# Antibody edits against single-stranded DNA-binding protein, one design at a time

Target, single-stranded DNA-binding protein: MNKIFLIGNLTKDPELTETSNGTSLCRFVIAVNRPYAPNGEVDYFNITVWRAVAESCGKFLKKGSKVAVSGSLQNRSYDDKDGIKRYVTDIVAGEVEFLSSKSASDNSSVNSEKAEKIQKLQIVPDDDDLPF

Starting antibody Fv, heavy and light variable domains: VH: QVQLTESGPGLVAPSQSLSITCTVSGFSLAKQNIHWVRQPPGKGLEWLVVIKTNGNKEYNSALKSRLSISKDNSKSQVFLKMNSLQTDDTAMYYCARGELMSYWGQGTTLTVSS VL: DIELTQSPATLSVTPGDSVSLSCRASQSVSAYLHWYQQKSHESPRLLIKYVAFSMSGIPSRFSGSGSGTDFTLSINSVETEDFGMYFCQQDNNYPLTFGGGTKLEIK

Folding the sequences together gives this model.
Amino acid sequence: MNKIFLIGNLTKDPELTETSNGTSLCRFVIAVNRPYAPNGEVDYFNITVWRAVAESCGKFLKKGSKVAVSGSLQNRSYDDKDGIKRYVTDIVAGEVEFLSSKSASDNSSVNSEKAEKIQKLQIVPDDDDLPF
Amino acid sequence: QVQLTESGPGLVAPSQSLSITCTVSGFSLAKQNIHWVRQPPGKGLEWLVVIKTNGNKEYNSALKSRLSISKDNSKSQVFLKMNSLQTDDTAMYYCARGELMSYWGQGTTLTVSS
Amino acid sequence: DIELTQSPATLSVTPGDSVSLSCRASQSVSAYLHWYQQKSHESPRLLIKYVAFSMSGIPSRFSGSGSGTDFTLSINSVETEDFGMYFCQQDNNYPLTFGGGTKLEIK
Repeated sequence: MNKIFLIGNLTKDPELTETSNGTSLCRFVIAVNRPYAPNGEVDYFNITVWRAVAESCGKFLKKGSKVAVSGSLQNRSYDDKDGIKRYVTDIVAGEVEFLSSKSASDNSSVNSEKAEKIQKLQIVPDDDDLPF
Repeated sequence: QVQLTESGPGLVAPSQSLSITCTVSGFSLAKQNIHWVRQPPGKGLEWLVVIKTNGNKEYNSALKSRLSISKDNSKSQVFLKMNSLQTDDTAMYYCARGELMSYWGQGTTLTVSS
Repeated sequence: DIELTQSPATLSVTPGDSVSLSCRASQSVSAYLHWYQQKSHESPRLLIKYVAFSMSGIPSRFSGSGSGTDFTLSINSVETEDFGMYFCQQDNNYPLTFGGGTKLEIK
């Protein structure tokens, strides 16, 4: 079993892009408070979403938007500019729930309530579809 | 500058085999899914098959026993083969590129007739 | 296989009219529903992806809505260049399937 669940706020507007294969890709960072941090420490998590979830996140999320993310961890490696192999763990979200009341209000004037439901994807990208 | 061009035999007798080639330019086949879609005269669109960037394939289940797809990345070509042709296989055959079918060729007509 | 049923089969309108084209799926396709336009003697053109997200260069008079099994393509103030065939297509499940199409024609 490979599952992760996070609730947090976007630190910037999301970045919506496309792979060369035309697959929609959205990346954003969420801030998650540590529950017992004496100095109000915050963890930052890089979230990657694909396809319809990516388009919805790019359209409706803004800096400060609150979300609940459910997804999985994916390990990858790459060679940096100095030729050194680096290892990263990505959080790939299969579902993103929009928790901001302002975003929910805006969503009611568009098909955004339906966009919140599109988190349940049936077809996922192959590893070769990924931009890395 | 992205182009897809289908080429095929035009006319084929029933029970024979079809071979159609999609020649692409302006992109690498190693980076793109390629679909085949057909359209009988005056009718709708029927998806046939995709070959993905990693070489994995998905087929229309109704046609799977008669279809095969392959590609040659170095020649920028995708090959569709269909066996046991019938007259109702008469259609325009398109190749299309991408996760979503966002770029299409102009199509090539196949007529299956005696 | 997921069957997509489009209605009406033909829609006759005058330029300037606003229209809605229906697409219904035999089971949920979530948001994995796309709309194509095909003009006479042309290849299909992807208009709208994931229900509601217009492709680059598509006029704002085209919009999509719906979810699950019930989807609509709307064209506000139809222009003469809009006449042709419109197909919905799903990629929630293999095999990929298209609707039977709606012909938009001049009245």

Nobody has measured binding here: structures and outcomes alike are what a prediction model computes. Residues are numbered sequentially along each chain.

The target, a protein that coats single-stranded DNA, offers a mostly polar site. In the starting model, the heavy chain covers the loop around target S20 and N21. Q32 (CDR-H1) uses its side chain to H-bond the backbone of S20, N33 (CDR-H1) H-bonds N21 through both backbone and side chain, and E99 (CDR-H3) pairs backbone to backbone with N21 and forms a salt bridge with R51. K52 (CDR-H2) reaches D126, in the acidic stretch near the target's C-terminus.

The light chain covers the target helix holding A52, E55, S56 and K59. K49 (framework) forms salt bridges with E18 and E55, while Y32 (CDR-L1), Y50 and F53 (both CDR-L2) pack around R51 and the helix. D91 (CDR-L3) forms a salt bridge with R51.

Each design below edits the parent, meaning the best design so far.

## 1. Heavy-chain N54H with light-chain N92S

The N54H and N92S variant is a drop: it is predicted to bind the target much worse, and the parent stays. Heavy-chain N54, in CDR-H2, only grazes target D128, and light-chain N92, in CDR-L3, has no lasting contact. The model cannot place the variant reliably, so there are no new contacts to compare. Such slim old contacts don't explain so large a loss.

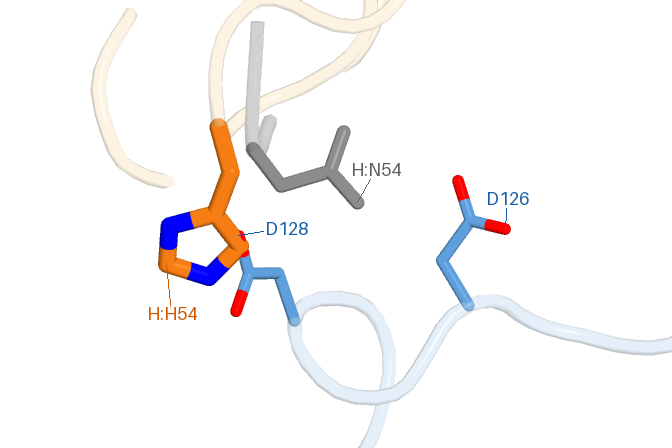
Heavy-chain N54H near target D126 and D128, laid onto the parent's pose, with the old side chain gray, the new one orange and the target blue. Dashes in these pictures mark polar contacts in a single prediction; the description keeps to bonds found in a majority of the models.

## 2. Heavy-chain Q32L with light-chain F53D

Predicted affinity class for Q32L plus F53D: badly compromised, so neither edit is kept. Heavy-chain Q32 H-bonds the backbone of target S20, and light-chain F53 packs on E55, S56 and K59. The variant has no trustworthy pose. A likely reason is that leucine cannot make the glutamine's H-bond and aspartate cannot replace the phenylalanine's packing, though the pair doesn't show which loss matters more.

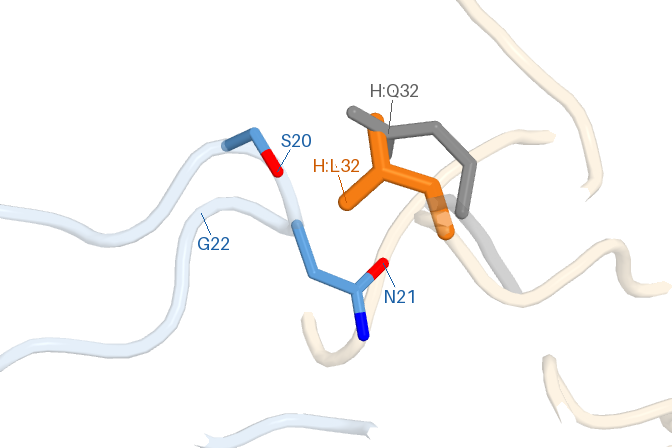
Heavy-chain Q32L near target S20, N21 and G22, laid onto the parent's pose.

## 3. Heavy-chain K52E with heavy-chain T53F

Following K52E and T53F, the complex with the target is predicted to be far less stable, and the parent stands. Both residues sit in CDR-H2. K52 forms a salt bridge with target D126, while T53 lightly touches N21 and D128. The variant's placement is too uncertain to read contacts from. The charge reversal probably hurts, since glutamate would face an acidic stretch, but T53F may contribute too.

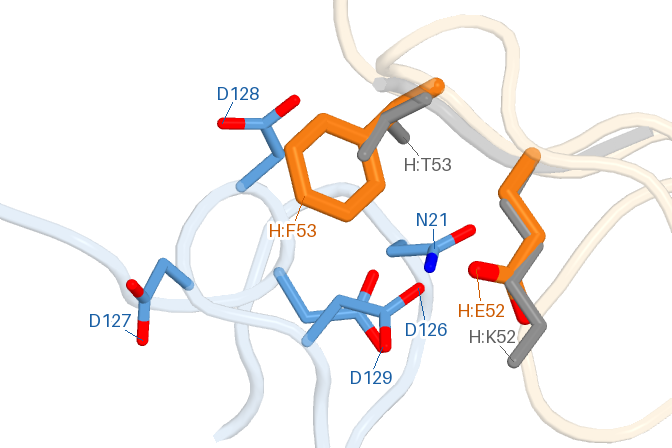
Heavy-chain K52E and T53F near target N21 and D126 to D129, laid onto the parent's pose.

## 4. Heavy-chain Q32N with light-chain S30I

Predicted affinity after Q32N and S30I stands far below that of the parent, which is retained. Heavy-chain Q32 supplies the side-chain H-bond to the backbone of target S20; light-chain S30, in CDR-L1, merely brushes K120. No dependable pose emerges for the variant. Asparagine is still polar but shorter than glutamine, so it may not reach S20 as well. S30I comes along with it, so that remains a guess.

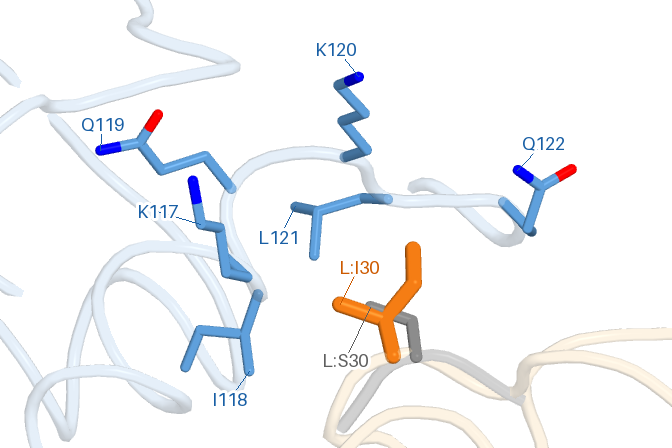
Light-chain S30I near target K117 to Q122, laid onto the parent's pose.

## 5. Heavy-chain N54D with light-chain K49M

The N54D and K49M variant is another drop, predicted to bind the target much worse, and it is set aside. Light-chain K49 carries a lot: salt bridges with target E18 and E55, an H-bond to S24, and packing on E55. Heavy-chain N54 has only a light touch on D128. The model gives no reliable pose. Methionine has no charge to offer the two glutamates, which probably accounts for part of the loss; N54D is not tested separately.

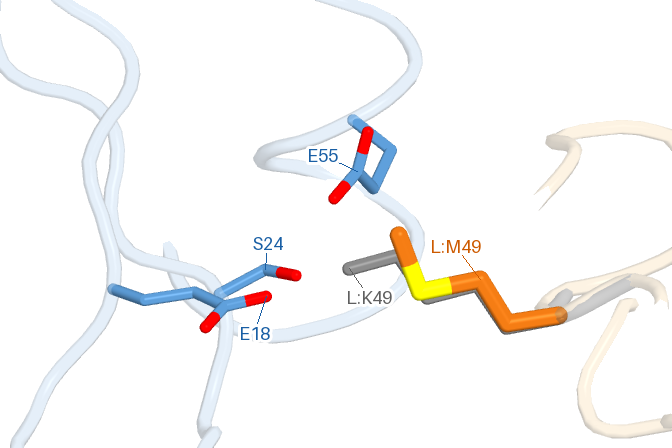
Light-chain K49M near target E18, S24 and E55, laid onto the parent's pose.

## 6. Heavy-chain K31E with heavy-chain T53Q

Predicted affinity class for K31E plus T53Q: improved. Both edits carry forward into a new parent. In CDR-H2, T53 had only slight contact with target N21 and D128; Q53 now H-bonds N21 and the backbone of D128. In CDR-H1, residue 31 touches S20 and N21 lightly both before and after. Glutamine's longer polar side chain plausibly helps, though the two edits are never separated. Elsewhere, light-chain Y32 gains an H-bond to the backbone of Q122 and packs on it, while heavy-chain E58 now lies near D126, like charge by like charge.

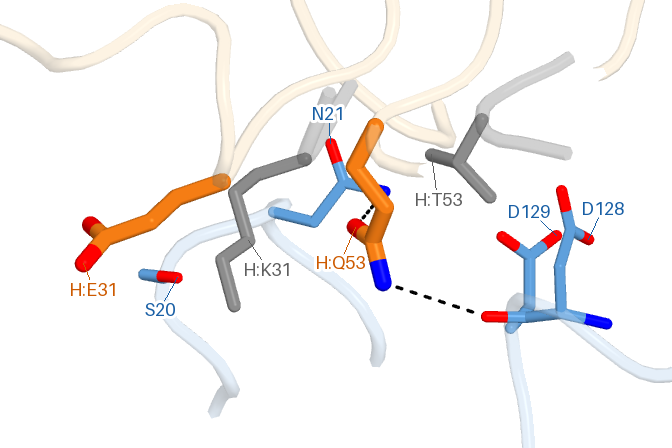
Heavy-chain K31E and T53Q near target S20, N21, D128 and D129.

## 7. Heavy-chain N33D with heavy-chain G55E

Following N33D and G55E, the complex with the target is predicted to be more stable, so both edits join the parent. In CDR-H1, D33 keeps both H-bonds to target N21, from backbone and side chain, and adds packing on it. In CDR-H2, residue 55 has no lasting contact before or after. The pose also shifts, costing the K52 salt bridge with D126, the Q53 H-bond to N21 and an N54 H-bond to D128. The firmer hold on N21 may outweigh those losses, but the contacts don't settle it.

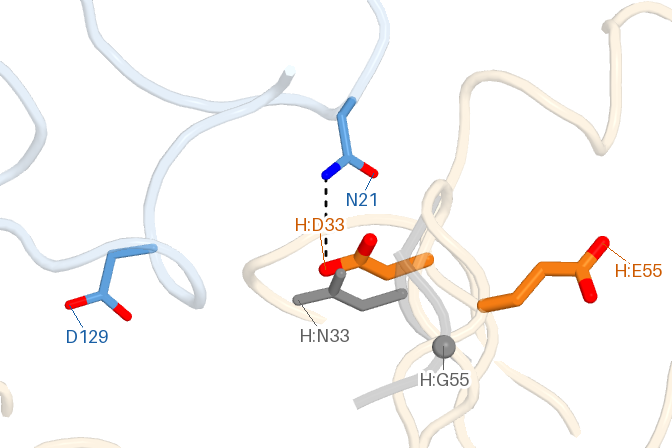
Heavy-chain N33D and G55E near target N21 and D129.

## 8. Heavy-chain D33L with light-chain S30K

Predicted affinity after D33L and S30K stands far below that of the parent, and both edits are discarded. Heavy-chain L33 still packs on target N21 and keeps the backbone H-bond, but the side-chain H-bond is gone. Light-chain K30 gains packing on D126, where S30 had no lasting contact. The likeliest reason is that leucine, being nonpolar, cannot H-bond the polar N21.

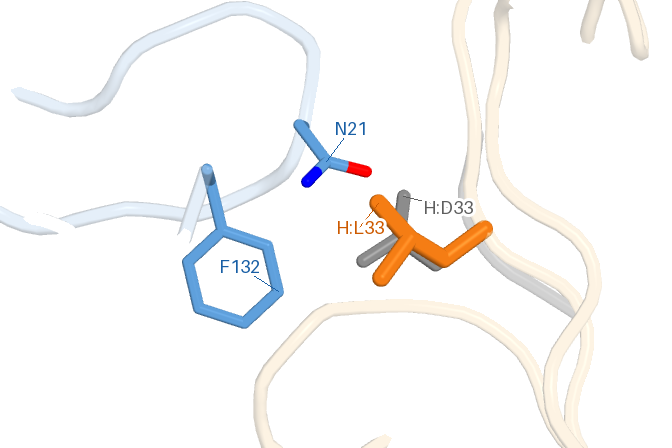
Heavy-chain D33L near target N21 and F132, with the old binder laid onto the new pose.

## 9. Light-chain S30N with light-chain M55L

The S30N and M55L variant is no gain, no loss: predicted binding is about the same, and the parent stays. Neither S30 in CDR-L1 nor M55 in CDR-L2 has a lasting target contact, before or after, which fits a flat result. The heavy chain does change: K52 regains its salt bridge with D126, Q53 H-bonds the backbone of D128, and D33 comes near D129, a like charge. These add up to no visible benefit.

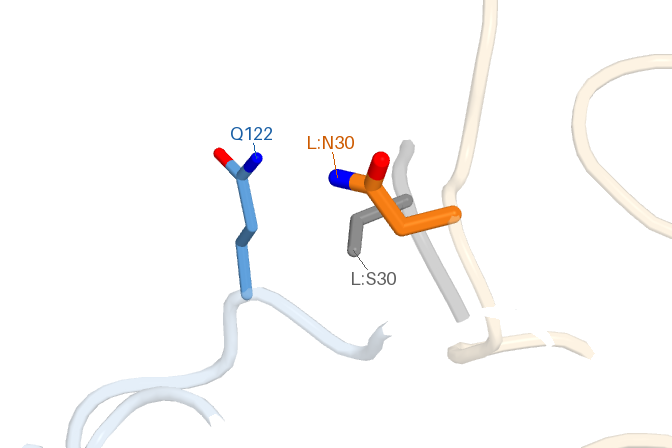
Light-chain S30N near target Q122.

## 10. Heavy-chain D33A with heavy-chain R97N

Predicted affinity class for D33A plus R97N: severely compromised, leaving the parent in place. A33 retains only the backbone H-bond to target N21, losing the side-chain H-bond and the packing. R97, in CDR-H3, had a slight contact with S20, and N97 has none that lasts. The pose shifts as well. Alanine is small and cannot H-bond through its side chain, a probable contributor, with R97N's share unknown.

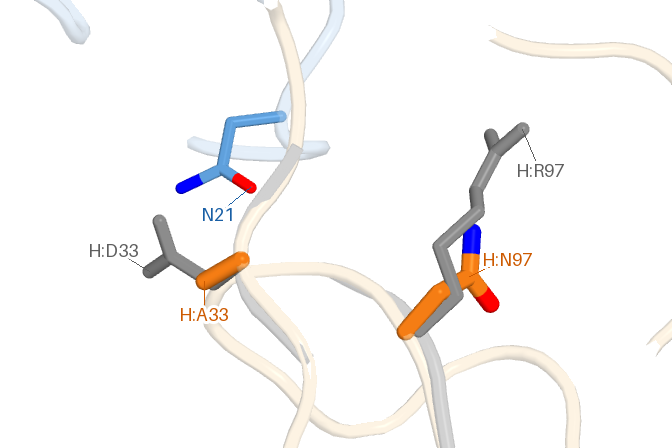
Heavy-chain D33A and R97N near target N21, with the old binder laid onto the new pose.

## 11. Heavy-chain Q53I with light-chain Y50D

Following Q53I and Y50D, the complex with the target is predicted to be far less stable, and the parent is unchanged. Light-chain Y50 packs on target R51, A52 and E55, whereas heavy-chain Q53 in this parent only skims N21 and P131. The variant can't be positioned with confidence. Aspartate gives up the aromatic ring and brings a negative charge near E55, a reasonable explanation, but Q53I could matter too.

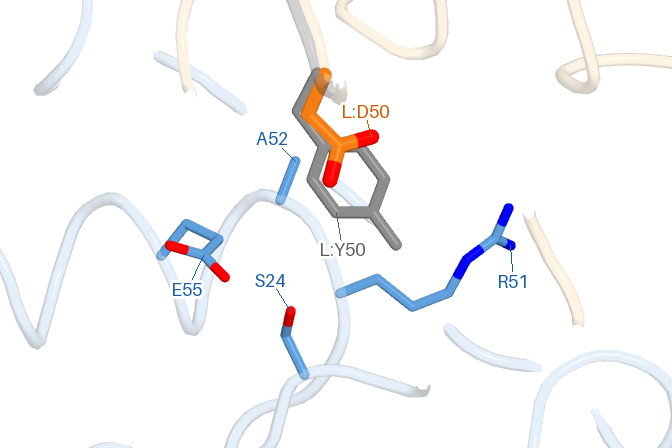
Light-chain Y50D near target S24, R51, A52 and E55, laid onto the parent's pose.

## 12. Heavy-chain E31P with light-chain F53L

Predicted affinity after E31P and F53L stands far below that of the parent, so neither is adopted. Light-chain F53 packs on target E55, S56 and K59; heavy-chain E31 makes slight contact with S20 and N21. The new pose is unreliable. Leucine is still greasy but lacks the aromatic ring, which may weaken the packing. Since E31P changes at the same time, F53L can't be blamed alone.

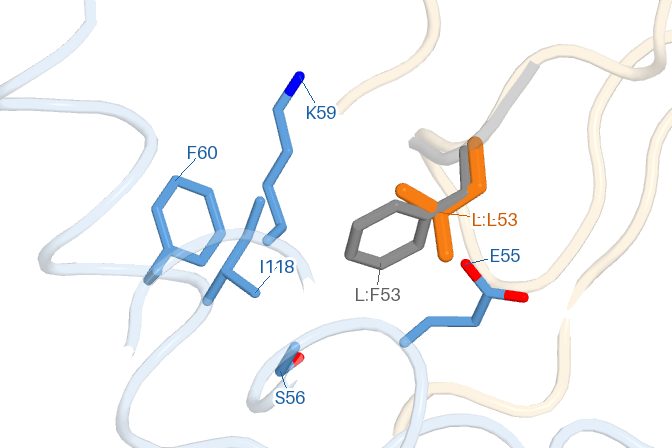
Light-chain F53L near target E55, S56, K59, F60 and I118, laid onto the parent's pose.

## 13. Heavy-chain G98A with light-chain Y32P

The G98A and Y32P variant is a drop, predicted to bind the target much worse, and the parent holds. Light-chain Y32 packs on target R51, and heavy-chain G98, in CDR-H3, lies lightly against N21. No credible pose is available for the variant. Proline cannot replace tyrosine's aromatic surface, so lost packing on R51 is a likely factor, with G98A's effect unresolved.

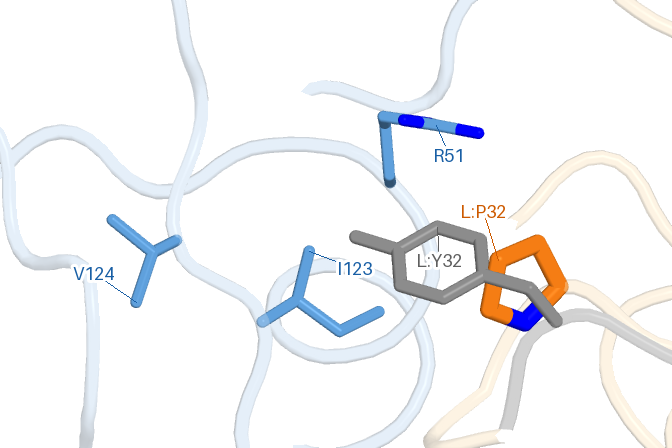
Light-chain Y32P near target R51, I123 and V124, laid onto the parent's pose.

## 14. Heavy-chain S28I with light-chain D91N

Predicted affinity class for S28I plus D91N: improved, and both edits are carried forward. Neither heavy-chain residue 28, in CDR-H1, nor light-chain residue 91, in CDR-L3, has a lasting target contact before or after. The pose shifts, and heavy-chain E31 gains an H-bond to target S20. That may help, but the contacts don't show how either edit brings it about.

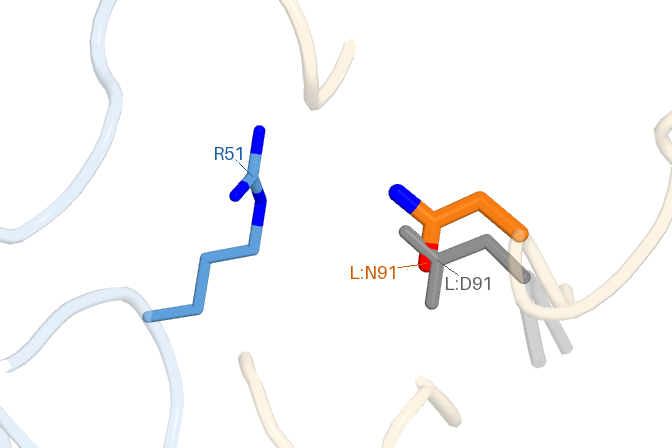
Light-chain D91N near target R51.

## 15. Heavy-chain E99R with light-chain Y50D

Following E99R and Y50D, the complex with the target is predicted to be far less stable, and the parent remains. Heavy-chain E99 does several jobs: a salt bridge with target R51, a backbone pairing with N21, and an H-bond to T23 plus packing on it. Light-chain Y50 packs on R51, A52 and E55. The variant has no confident placement. Arginine would set positive charge against R51, a plausible cause, though Y50D also changes here.

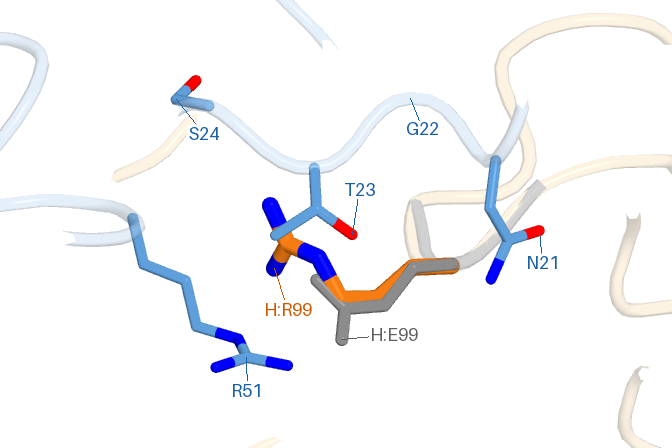
Heavy-chain E99R near target N21 to S24 and R51, laid onto the parent's pose.

## The best design, and what this target wants

The best design is number 14, carrying heavy-chain S28I, K31E, N33D, T53Q and G55E with light-chain D91N: VH: QVQLTESGPGLVAPSQSLSITCTVSGFILAEQDIHWVRQPPGKGLEWLVVIKQNENKEYNSALKSRLSISKDNSKSQVFLKMNSLQTDDTAMYYCARGELMSYWGQGTTLTVSS VL: DIELTQSPATLSVTPGDSVSLSCRASQSVSAYLHWYQQKSHESPRLLIKYVAFSMSGIPSRFSGSGSGTDFTLSINSVETEDFGMYFCQQNNNYPLTFGGGTKLEIK

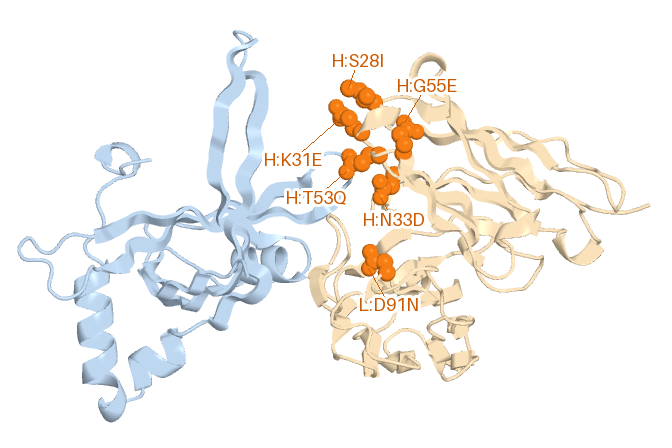
The whole complex, with the target pale blue, the binder pale orange and the side chains that differ from the start shown as orange spheres.

It is predicted to bind far better than the starting antibody, with moderate confidence in the interface.

On the heavy chain, the predictions favor polar or acidic side chains facing the S20 to T23 stretch. Position 33 wants a side chain that can H-bond N21: asparagine and aspartate both do, while designs with leucine or alanine fall far behind. Position 32 favors glutamine, since designs with leucine or asparagine both fail. Glutamate at 99 suits R51. Glutamine at 53 and glutamate at 31 arrive together in a better design, so their separate worth is open.

On the light chain, the predictions favor lysine at 49 to answer E18 and E55, and aromatic residues at 32, 50 and 53 to pack around R51 and the helix. Y50D appears in two failing designs with different partners, which strengthens the case against it without proving it.

What to avoid, then, is acid beside E55, positive charge facing R51, and nonpolar side chains where N21 or S20 needs an H-bond. Reaching for the acidic stretch looks less rewarding: contacts there come and go without tracking the predicted outcome. Nearly every edit is tested in a pair, so these are leanings to test one at a time.